# A nanobody against the Winslowiella DUF2622 protein

The starting design is a 123-residue nanobody (VHH), modelled with all three CDR loops against a DUF2622 domain-containing protein from Winslowiella. Every structure and effect described here comes from computation, and none has been confirmed by experiment.

Target sequence: MANFTVRIELNQATYDDLERLHDLLLAAGYSNLIEDISGTRFYLPLKEYVLASNSSAQQVLKQVERIAASVRPDPKILVTEAVSRCWLLAER

Starting nanobody: QVQLVESGGGLAKPGGSLRLSCVATGTSIRLYILGWYRQAPGKDRELVAEIAIFDFTNYADSVKGRFTISRDDAKNAVYLQMSDLKSEDTAVYYCNIRRQTRIGGEYVLYDYWGQGTRVTVSS

The two are predicted to dock like this:
Amino acid sequence: MANFTVRIELNQATYDDLERLHDLLLAAGYSNLIEDISGTRFYLPLKEYVLASNSSAQQVLKQVERIAASVRPDPKILVTEAVSRCWLLAER
Amino acid sequence: QVQLVESGGGLAKPGGSLRLSCVATGTSIRLYILGWYRQAPGKDRELVAEIAIFDFTNYADSVKGRFTISRDDAKNAVYLQMSDLKSEDTAVYYCNIRRQTRIGGEYVLYDYWGQGTRVTVSS
């Protein structure tokens, strides 16, 4: 089980495009919230999502590409397998 | 309201196969993450397999290559094909569906569980 952080940018996206991307990412198990050890949830920065998965980073990249490309062509995507994460973010 | 009914459990010999089914009523499963979990006596419940939109799948390492999760949105059902069964696969298997969504700017988590179906693998 690995923890991934994913950053996604769509070219020339409308507000509706960003809402569709968000809904599809949530439906695929991605979250725009990160949880600390006590269970408190925090909003990630814009364009960032997290996933816990047994998939490889390459598999995560292919999944996110399929989701994002269904909304707008030629998305920019970065997938990072996290060793550790620390943050200063707004509590939900 | 939302109900999940598992079937297909039973007794199998090592190397055998079983197919678990879970039918949901009261909601469409289309945008849910659908999963099978299992709990052996004295152990914590663990993820076996899950499937999301576009048939994206996630498997526990212990079942990769032996188990296949699938879905049929028209029948509102999720399946687990279990092959090459081993004694360590003995457990109660639970169907789960979950969905995080936004309603009026507020995040809501829907999380539903079946009652479980017993799988026993013994020589």

Numbering runs sequentially along each chain and follows no antibody scheme. In CDR1, Leu31 rests on target Ala27 and Ile33 on target Gly29. In CDR2, Ile53, Phe54 and Phe56 cover a patch spanning two target helices, one bearing Leu24, Ala27 and Ala28, the other Gln63, Arg66 and Ile67. In CDR3, Arg102 and Tyr107 meet target His22.

Each variant is made from, and compared with, the best design so far, called the parent. Changed residues always belong to the nanobody.

## CDR3 and the neighbouring loops

The first variant carries Ile103→Arg, at a CDR3 position with no stable contact. Binding to the target is predicted to remain about the same, and the parent is kept. The arginine finds no lasting partner either, which probably explains why the added charge makes so little difference.

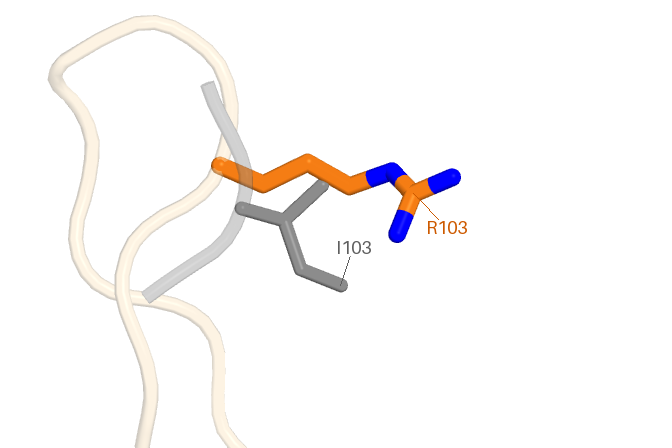
Ile103→Arg, with no target residue near enough to draw; close-ups show the old side chain in gray, the new one in orange and target residues in blue. These views use one predicted model apiece and draw its polar contacts as dashes; the text counts only contacts that most of the models share.

The next variant pairs Phe54→Gln with Tyr107→Leu. Phe54 lies against target Arg66 and Ile67, with a backbone hydrogen bond to Arg66. Tyr107 touches target His22, Leu33 and Tyr43 and hydrogen-bonds to Asn32. With both changes in place, the nanobody is predicted to bind far worse. It cannot be placed reliably on the target, and the loss of either aromatic ring could be responsible.

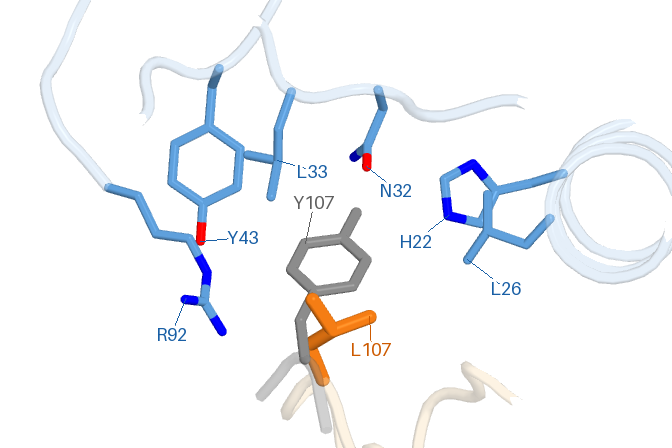
Tyr107→Leu beside target His22, Asn32, Leu33 and Tyr43.

Leu31→Val, Ile33→Leu, Phe56→Lys and Arg102→Asn come together. The old residues contact, respectively, target Ala27, Gly29, the Ala28/Gln63/Arg66/Ile67 patch and His22. We'd expect binding to be much weaker than the parent's. No dependable binding mode emerges. A lysine near target Arg66 could be repelled, but the four effects cannot be separated.

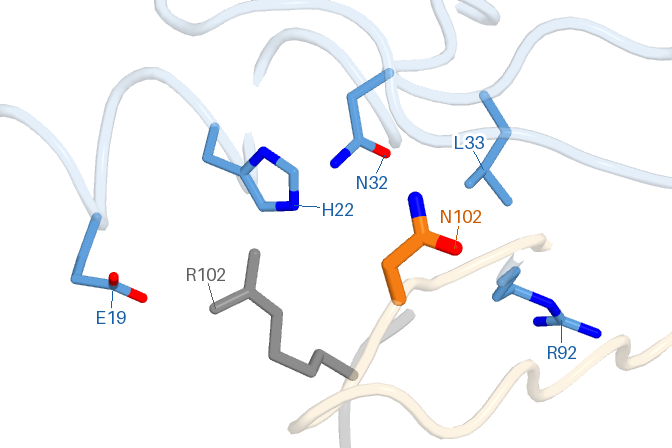
Arg102→Asn, overlaid on the parent's pose, near target Glu19, His22 and Asn32.

Another variant combines Ile53→Leu, Thr101→Val, Arg102→Gln and Tyr107→Met. Ile53 sits against target Leu24, Ala27 and Ala28, Thr101 grazes Leu26, and Arg102 and Tyr107 share His22. The takeaway for this set is that predicted binding deteriorates. Its position on the target is uncertain, perhaps because both His22 partners change while the side chain at 53 also changes shape.

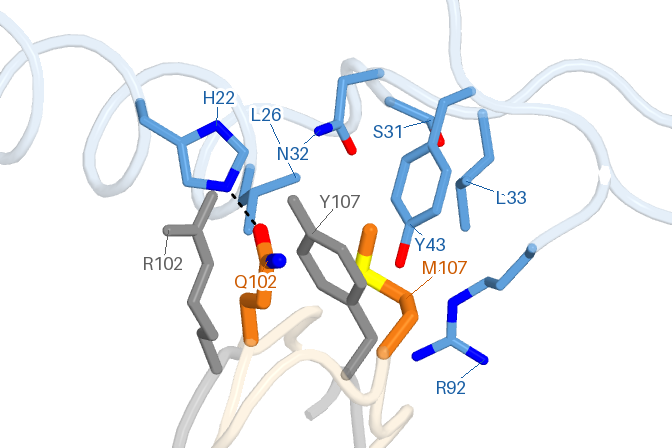
Tyr107→Met and Arg102→Gln near target His22, Leu26, Asn32 and Leu33.

## The Ala27 and Ala28 patch and the His22 site

Leu31→Met alters the CDR1 residue resting on target Ala27. Introducing it is expected to raise binding, and this variant becomes the parent. Met31 touches the same alanine, so the contacts alone do not explain the gain. A longer, unbranched side chain may settle more easily against the helix.

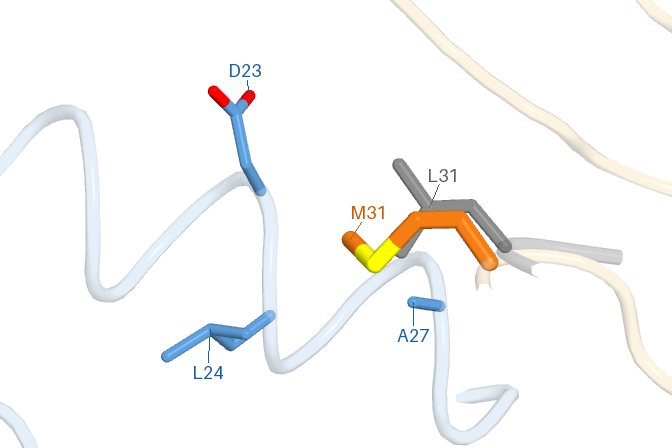
Leu31→Met beside target Asp23, Leu24 and Ala27.

Phe56→Trp is joined by Tyr107→Asn. Phe56 covers target Ala28, Gln63, Arg66 and Ile67, while Tyr107 now leans on His22 and hydrogen-bonds to both it and Asn32. For this variant, predicted binding falls sharply. The complex has no well-defined arrangement. Tryptophan may be too bulky for its site, or asparagine too short to stand in for tyrosine.

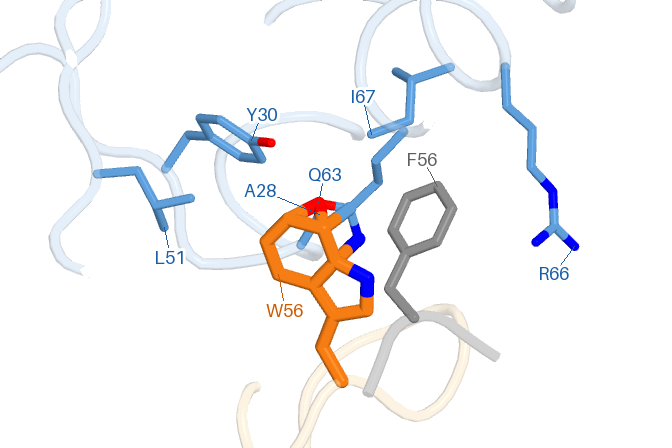
Phe56→Trp among target Ala28, Gln63, Arg66 and Ile67.

Ile53→Tyr, Phe56→Thr, Arg102→Val and Tyr107→Arg alter both ends of the interface. Ile53 and Phe56 share target Ala28, Arg102 and Tyr107 contact His22, and in this parent Arg102 also forms a salt bridge with Glu19. With these in place, the nanobody is predicted to bind much worse. No trustworthy placement is found. Valine cannot keep the salt bridge and both CDR2 side chains change size, so several causes are plausible.

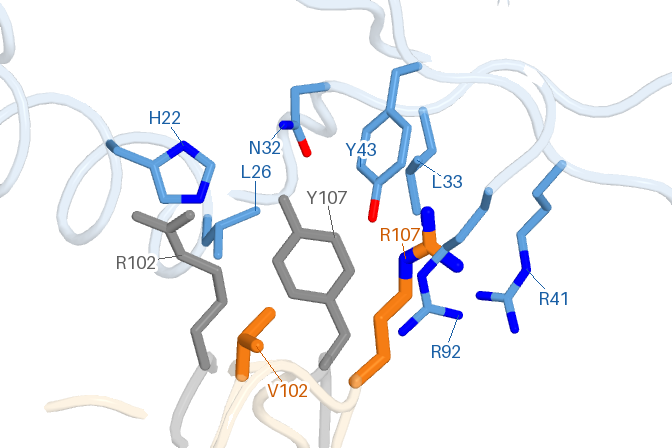
Tyr107→Arg and Arg102→Val, overlaid on the parent's pose, near target His22, Asn32, Leu33 and Arg41.

## The interface rim along CDR3 and beside CDR2

Gln100→Val and Gly105→Ser affect peripheral residues: Gln100 only brushes target Leu26, and Gly105 has no stable contact. We'd expect binding to be stronger than the parent's, and both changes are carried forward. Val100 still only brushes Leu26, while Ser105 lightly touches target Tyr43 and the nanobody's Tyr107 regains its contact with that ring. The benefit could come from that contact or from the shape of the loop.

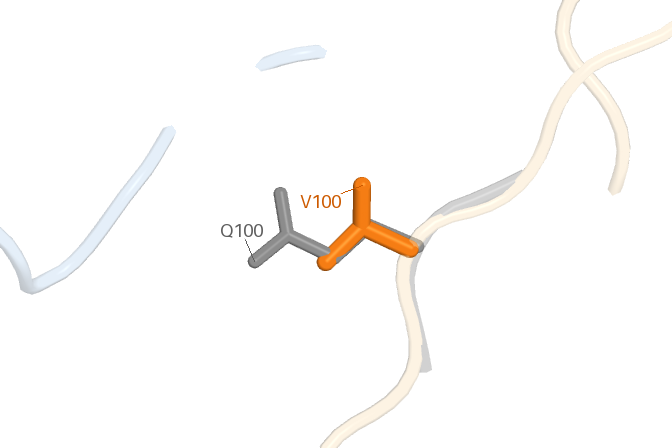
Gln100→Val, with no target residue near enough to draw.

Ser105→Gly reverses one of those changes, removing the side chain that grazes target Tyr43. The takeaway is that predicted binding holds steady, so the parent keeps Ser105. Both Gly105 and Tyr107 lose touch with Tyr43, which suggests that contact is dispensable. The earlier gain therefore seems to come mainly from Val100, whose β-branched side chain may steady the loop.

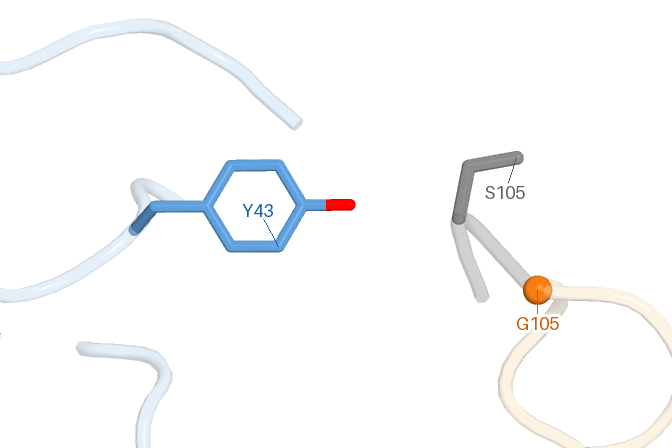
Ser105→Gly beside target Tyr43.

The next variant carries Ile33→Ala, Ala52→His, Phe54→Tyr and Thr101→Arg. Ile33 and Ala52 skim target Ala27 and Ala28, with Ile33 also near Gly29. Phe54 rests on Arg66 and Ile67, and Thr101 grazes Leu26. Introducing these changes is expected to lower binding greatly. The nanobody has no convincing position on the target. Histidine and arginine may crowd places that held small residues, though no change is tested separately.

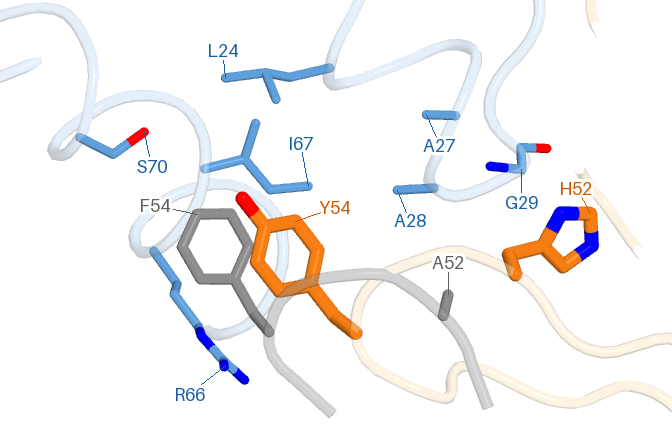
Phe54→Tyr and Ala52→His near target Ala27, Ala28, Arg66 and Ile67.

Ala52→Ser, Arg102→Ser, Ile103→Arg and Leu109→Glu come next. Ala52 skims target Ala27 and Ala28, Arg102 rests on His22 and hydrogen-bonds to it, and Ile103 and Leu109 have no stable contacts. For this variant, predicted binding improves, and it becomes the parent.

Arg103 forms salt bridges with target Glu19 and Asp23, and Glu109 forms one with target Arg41. Ser102 holds His22 through its backbone, and Ser52 sits much as alanine did. Tyr107 gives up target Asn32 and Tyr43. Matching charges are a likely reason for the gain, but no single change can be credited. Since Ile103→Arg alone was neutral in the starting design, it may need this new setting, perhaps the room left by Arg102.

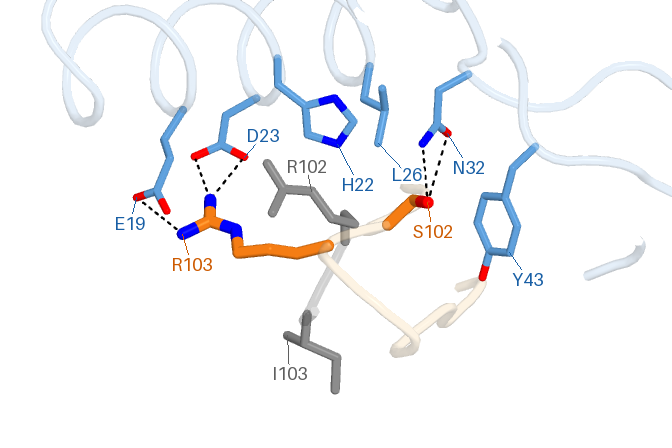
Arg102→Ser and Ile103→Arg beside target Glu19, His22 and Asp23.

## The helical face under CDR1 and CDR2

Phe54→Gln is now made alone, replacing a ring that lies across target Arg66, Ile67 and Ser70. With it in place, the nanobody is predicted to bind far worse. No reliable complex forms in the model. Glutamine probably cannot supply the flat, nonpolar surface that suits isoleucine and the stem of arginine. This change could by itself account for the earlier loss alongside Tyr107→Leu.

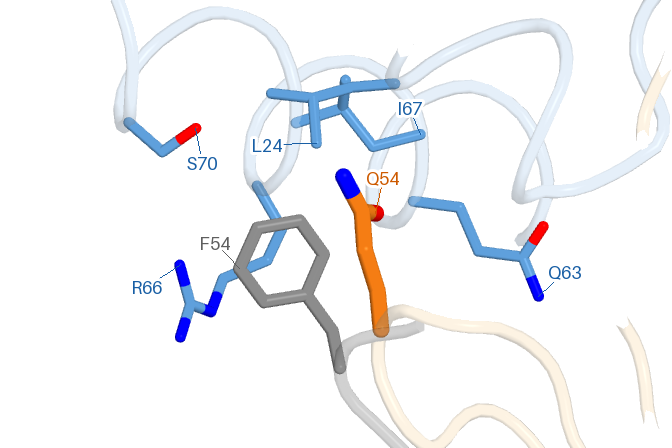
Phe54→Gln, overlaid on the parent's pose, near target Arg66, Ile67 and Ser70.

Met31→Leu restores the original CDR1 residue, in a parent where methionine touches target Asp23 as well as Ala27. We'd expect binding to be weaker than the parent's, so Met31 stays. Leucine reaches only Ala27, which supports the idea that methionine's length helps it follow the helix.

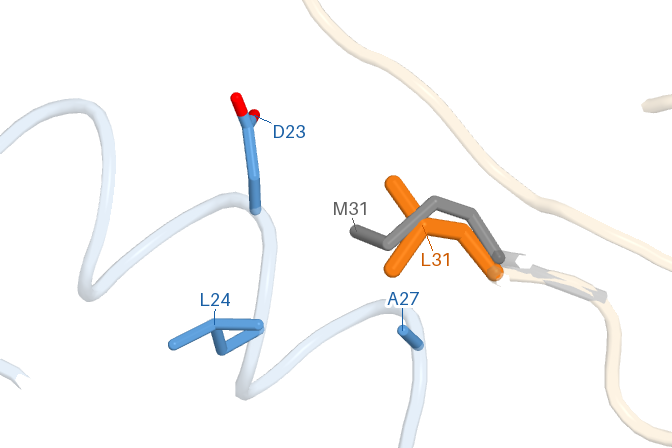
Met31→Leu beside target Asp23, Leu24 and Ala27.

Ile53→Asp is paired with Ser105→Glu. Ile53 nestles against target Leu24, Ala27 and Ala28, whereas Ser105 has no stable contact in this parent. The takeaway is a steep drop in predicted binding. The placement becomes unreliable. Burying a carboxylate against nonpolar residues is the likelier cause, although Glu105 may contribute.

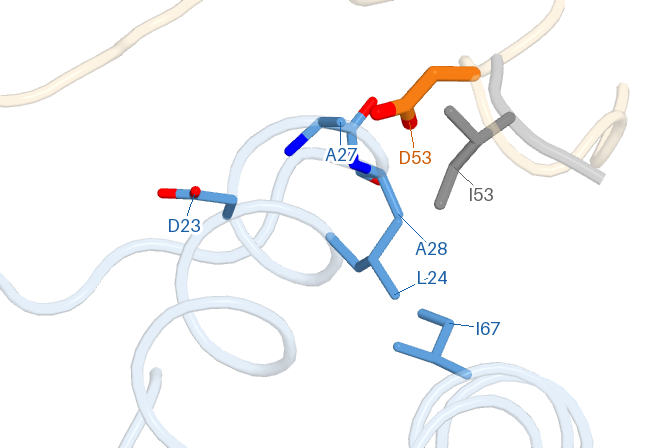
Ile53→Asp, overlaid on the parent's pose, near target Asp23, Leu24, Ala27 and Ala28.

Ile53→Asn puts an uncharged amide at the same Leu24, Ala27 and Ala28 site. Introducing it is expected to reduce binding severely. Again the nanobody has no clear position. Because this change is alone and adds no charge, losing the hydrophobic fit at 53 appears sufficient to undo the modelled interface.

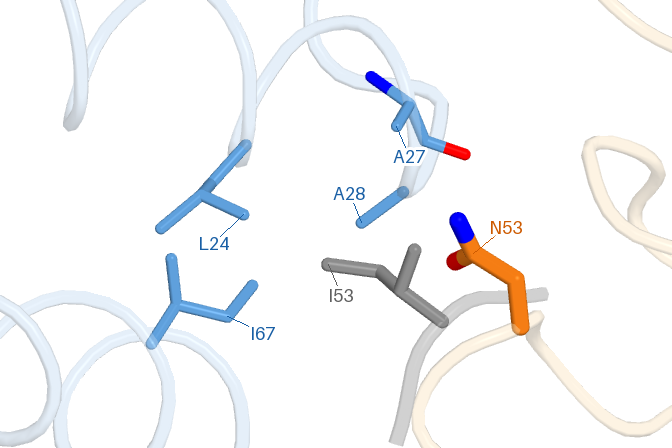
Ile53→Asn near target Leu24, Ala27, Ala28 and Ile67.

Ile53→Glu comes with Tyr107→Gln. Ile53 occupies its nonpolar site, and Tyr107 now lies against target Leu33 and Arg92 and hydrogen-bonds to Arg41. For this variant, predicted binding deteriorates greatly. The arrangement of the complex is unresolved. Another polar residue at 53 could explain this, leaving the effect of Gln107 unknown.

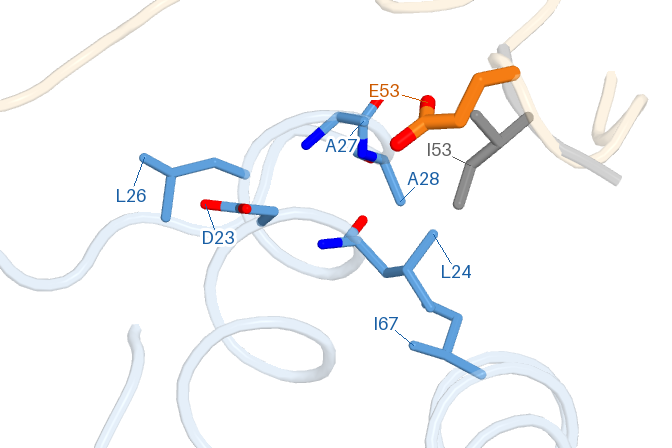
Ile53→Glu, overlaid on the parent's pose, near target Asp23, Leu24, Ala27 and Ala28.

Phe56→Leu trades the ring covering target Ala28, Gln63, Arg66 and Ile67 for a smaller nonpolar side chain. With it in place, the nanobody is predicted to bind far worse. Leu56 retains only Gln63, and a regained backbone hydrogen bond from Phe54 to target Arg66 does not compensate. The site seems to need phenylalanine's size and shape as well as its hydrophobicity.

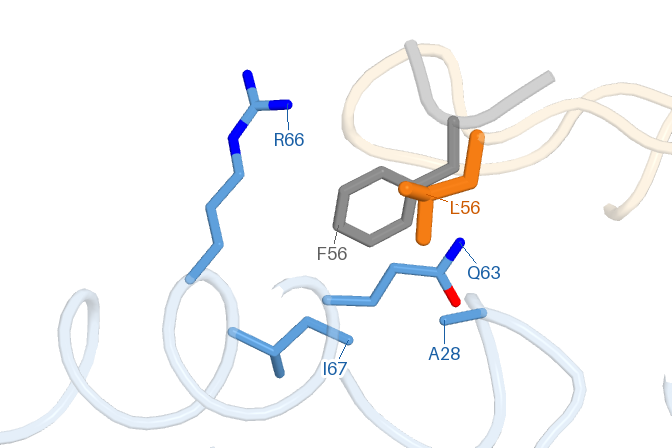
Phe56→Leu among target Ala28, Gln63, Arg66 and Ile67.

## The resulting interface

The best design overall carries Leu31→Met, Ala52→Ser, Gln100→Val, Arg102→Ser, Ile103→Arg, Gly105→Ser and Leu109→Glu. It is predicted to bind far better than the starting design, although confidence in its modelled interface is only moderate.

Final nanobody: QVQLVESGGGLAKPGGSLRLSCVATGTSIRMYILGWYRQAPGKDRELVAEISIFDFTNYADSVKGRFTISRDDAKNAVYLQMSDLKSEDTAVYYCNIRRVTSRGSEYVEYDYWGQGTRVTVSS

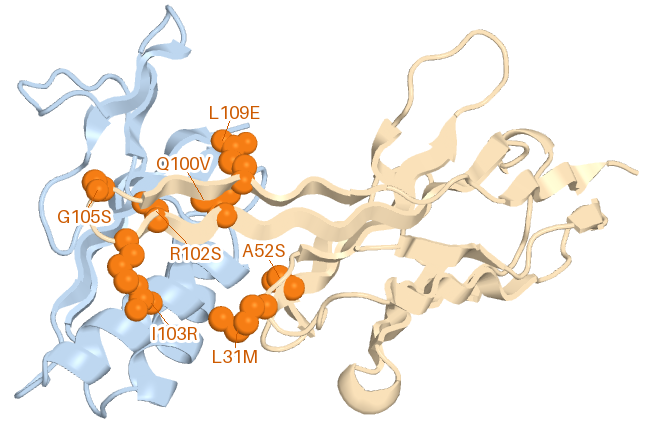
The whole final complex, with the target in pale blue, the nanobody in pale orange and side chains that differ from the start as orange spheres.

## What this target wants from a binder

The predictions favor a hydrophobic CDR2 core spanning the two target helices: Ile53 against Leu24, Ala27 and Ala28, Phe54 across Arg66, Ile67 and Ser70, and Phe56 over Ala28, Gln63, Arg66 and Ile67. Beside it, methionine suits position 31 better than leucine.

In CDR3, they favor valine at 100 and, as a set, a small residue at 102 whose backbone meets target His22, arginine at 103 facing Glu19 and Asp23, and glutamate at 109 facing Arg41. Tyr107 is worth keeping, though it was never changed alone and its role is less certain. Position 105 accepts serine or glycine.

The predictions argue against polar or charged residues at 53, glutamine at 54 and a smaller aliphatic side chain at 56. Every variant that alters one of these three positions fares worse, so the CDR2 core is best left intact.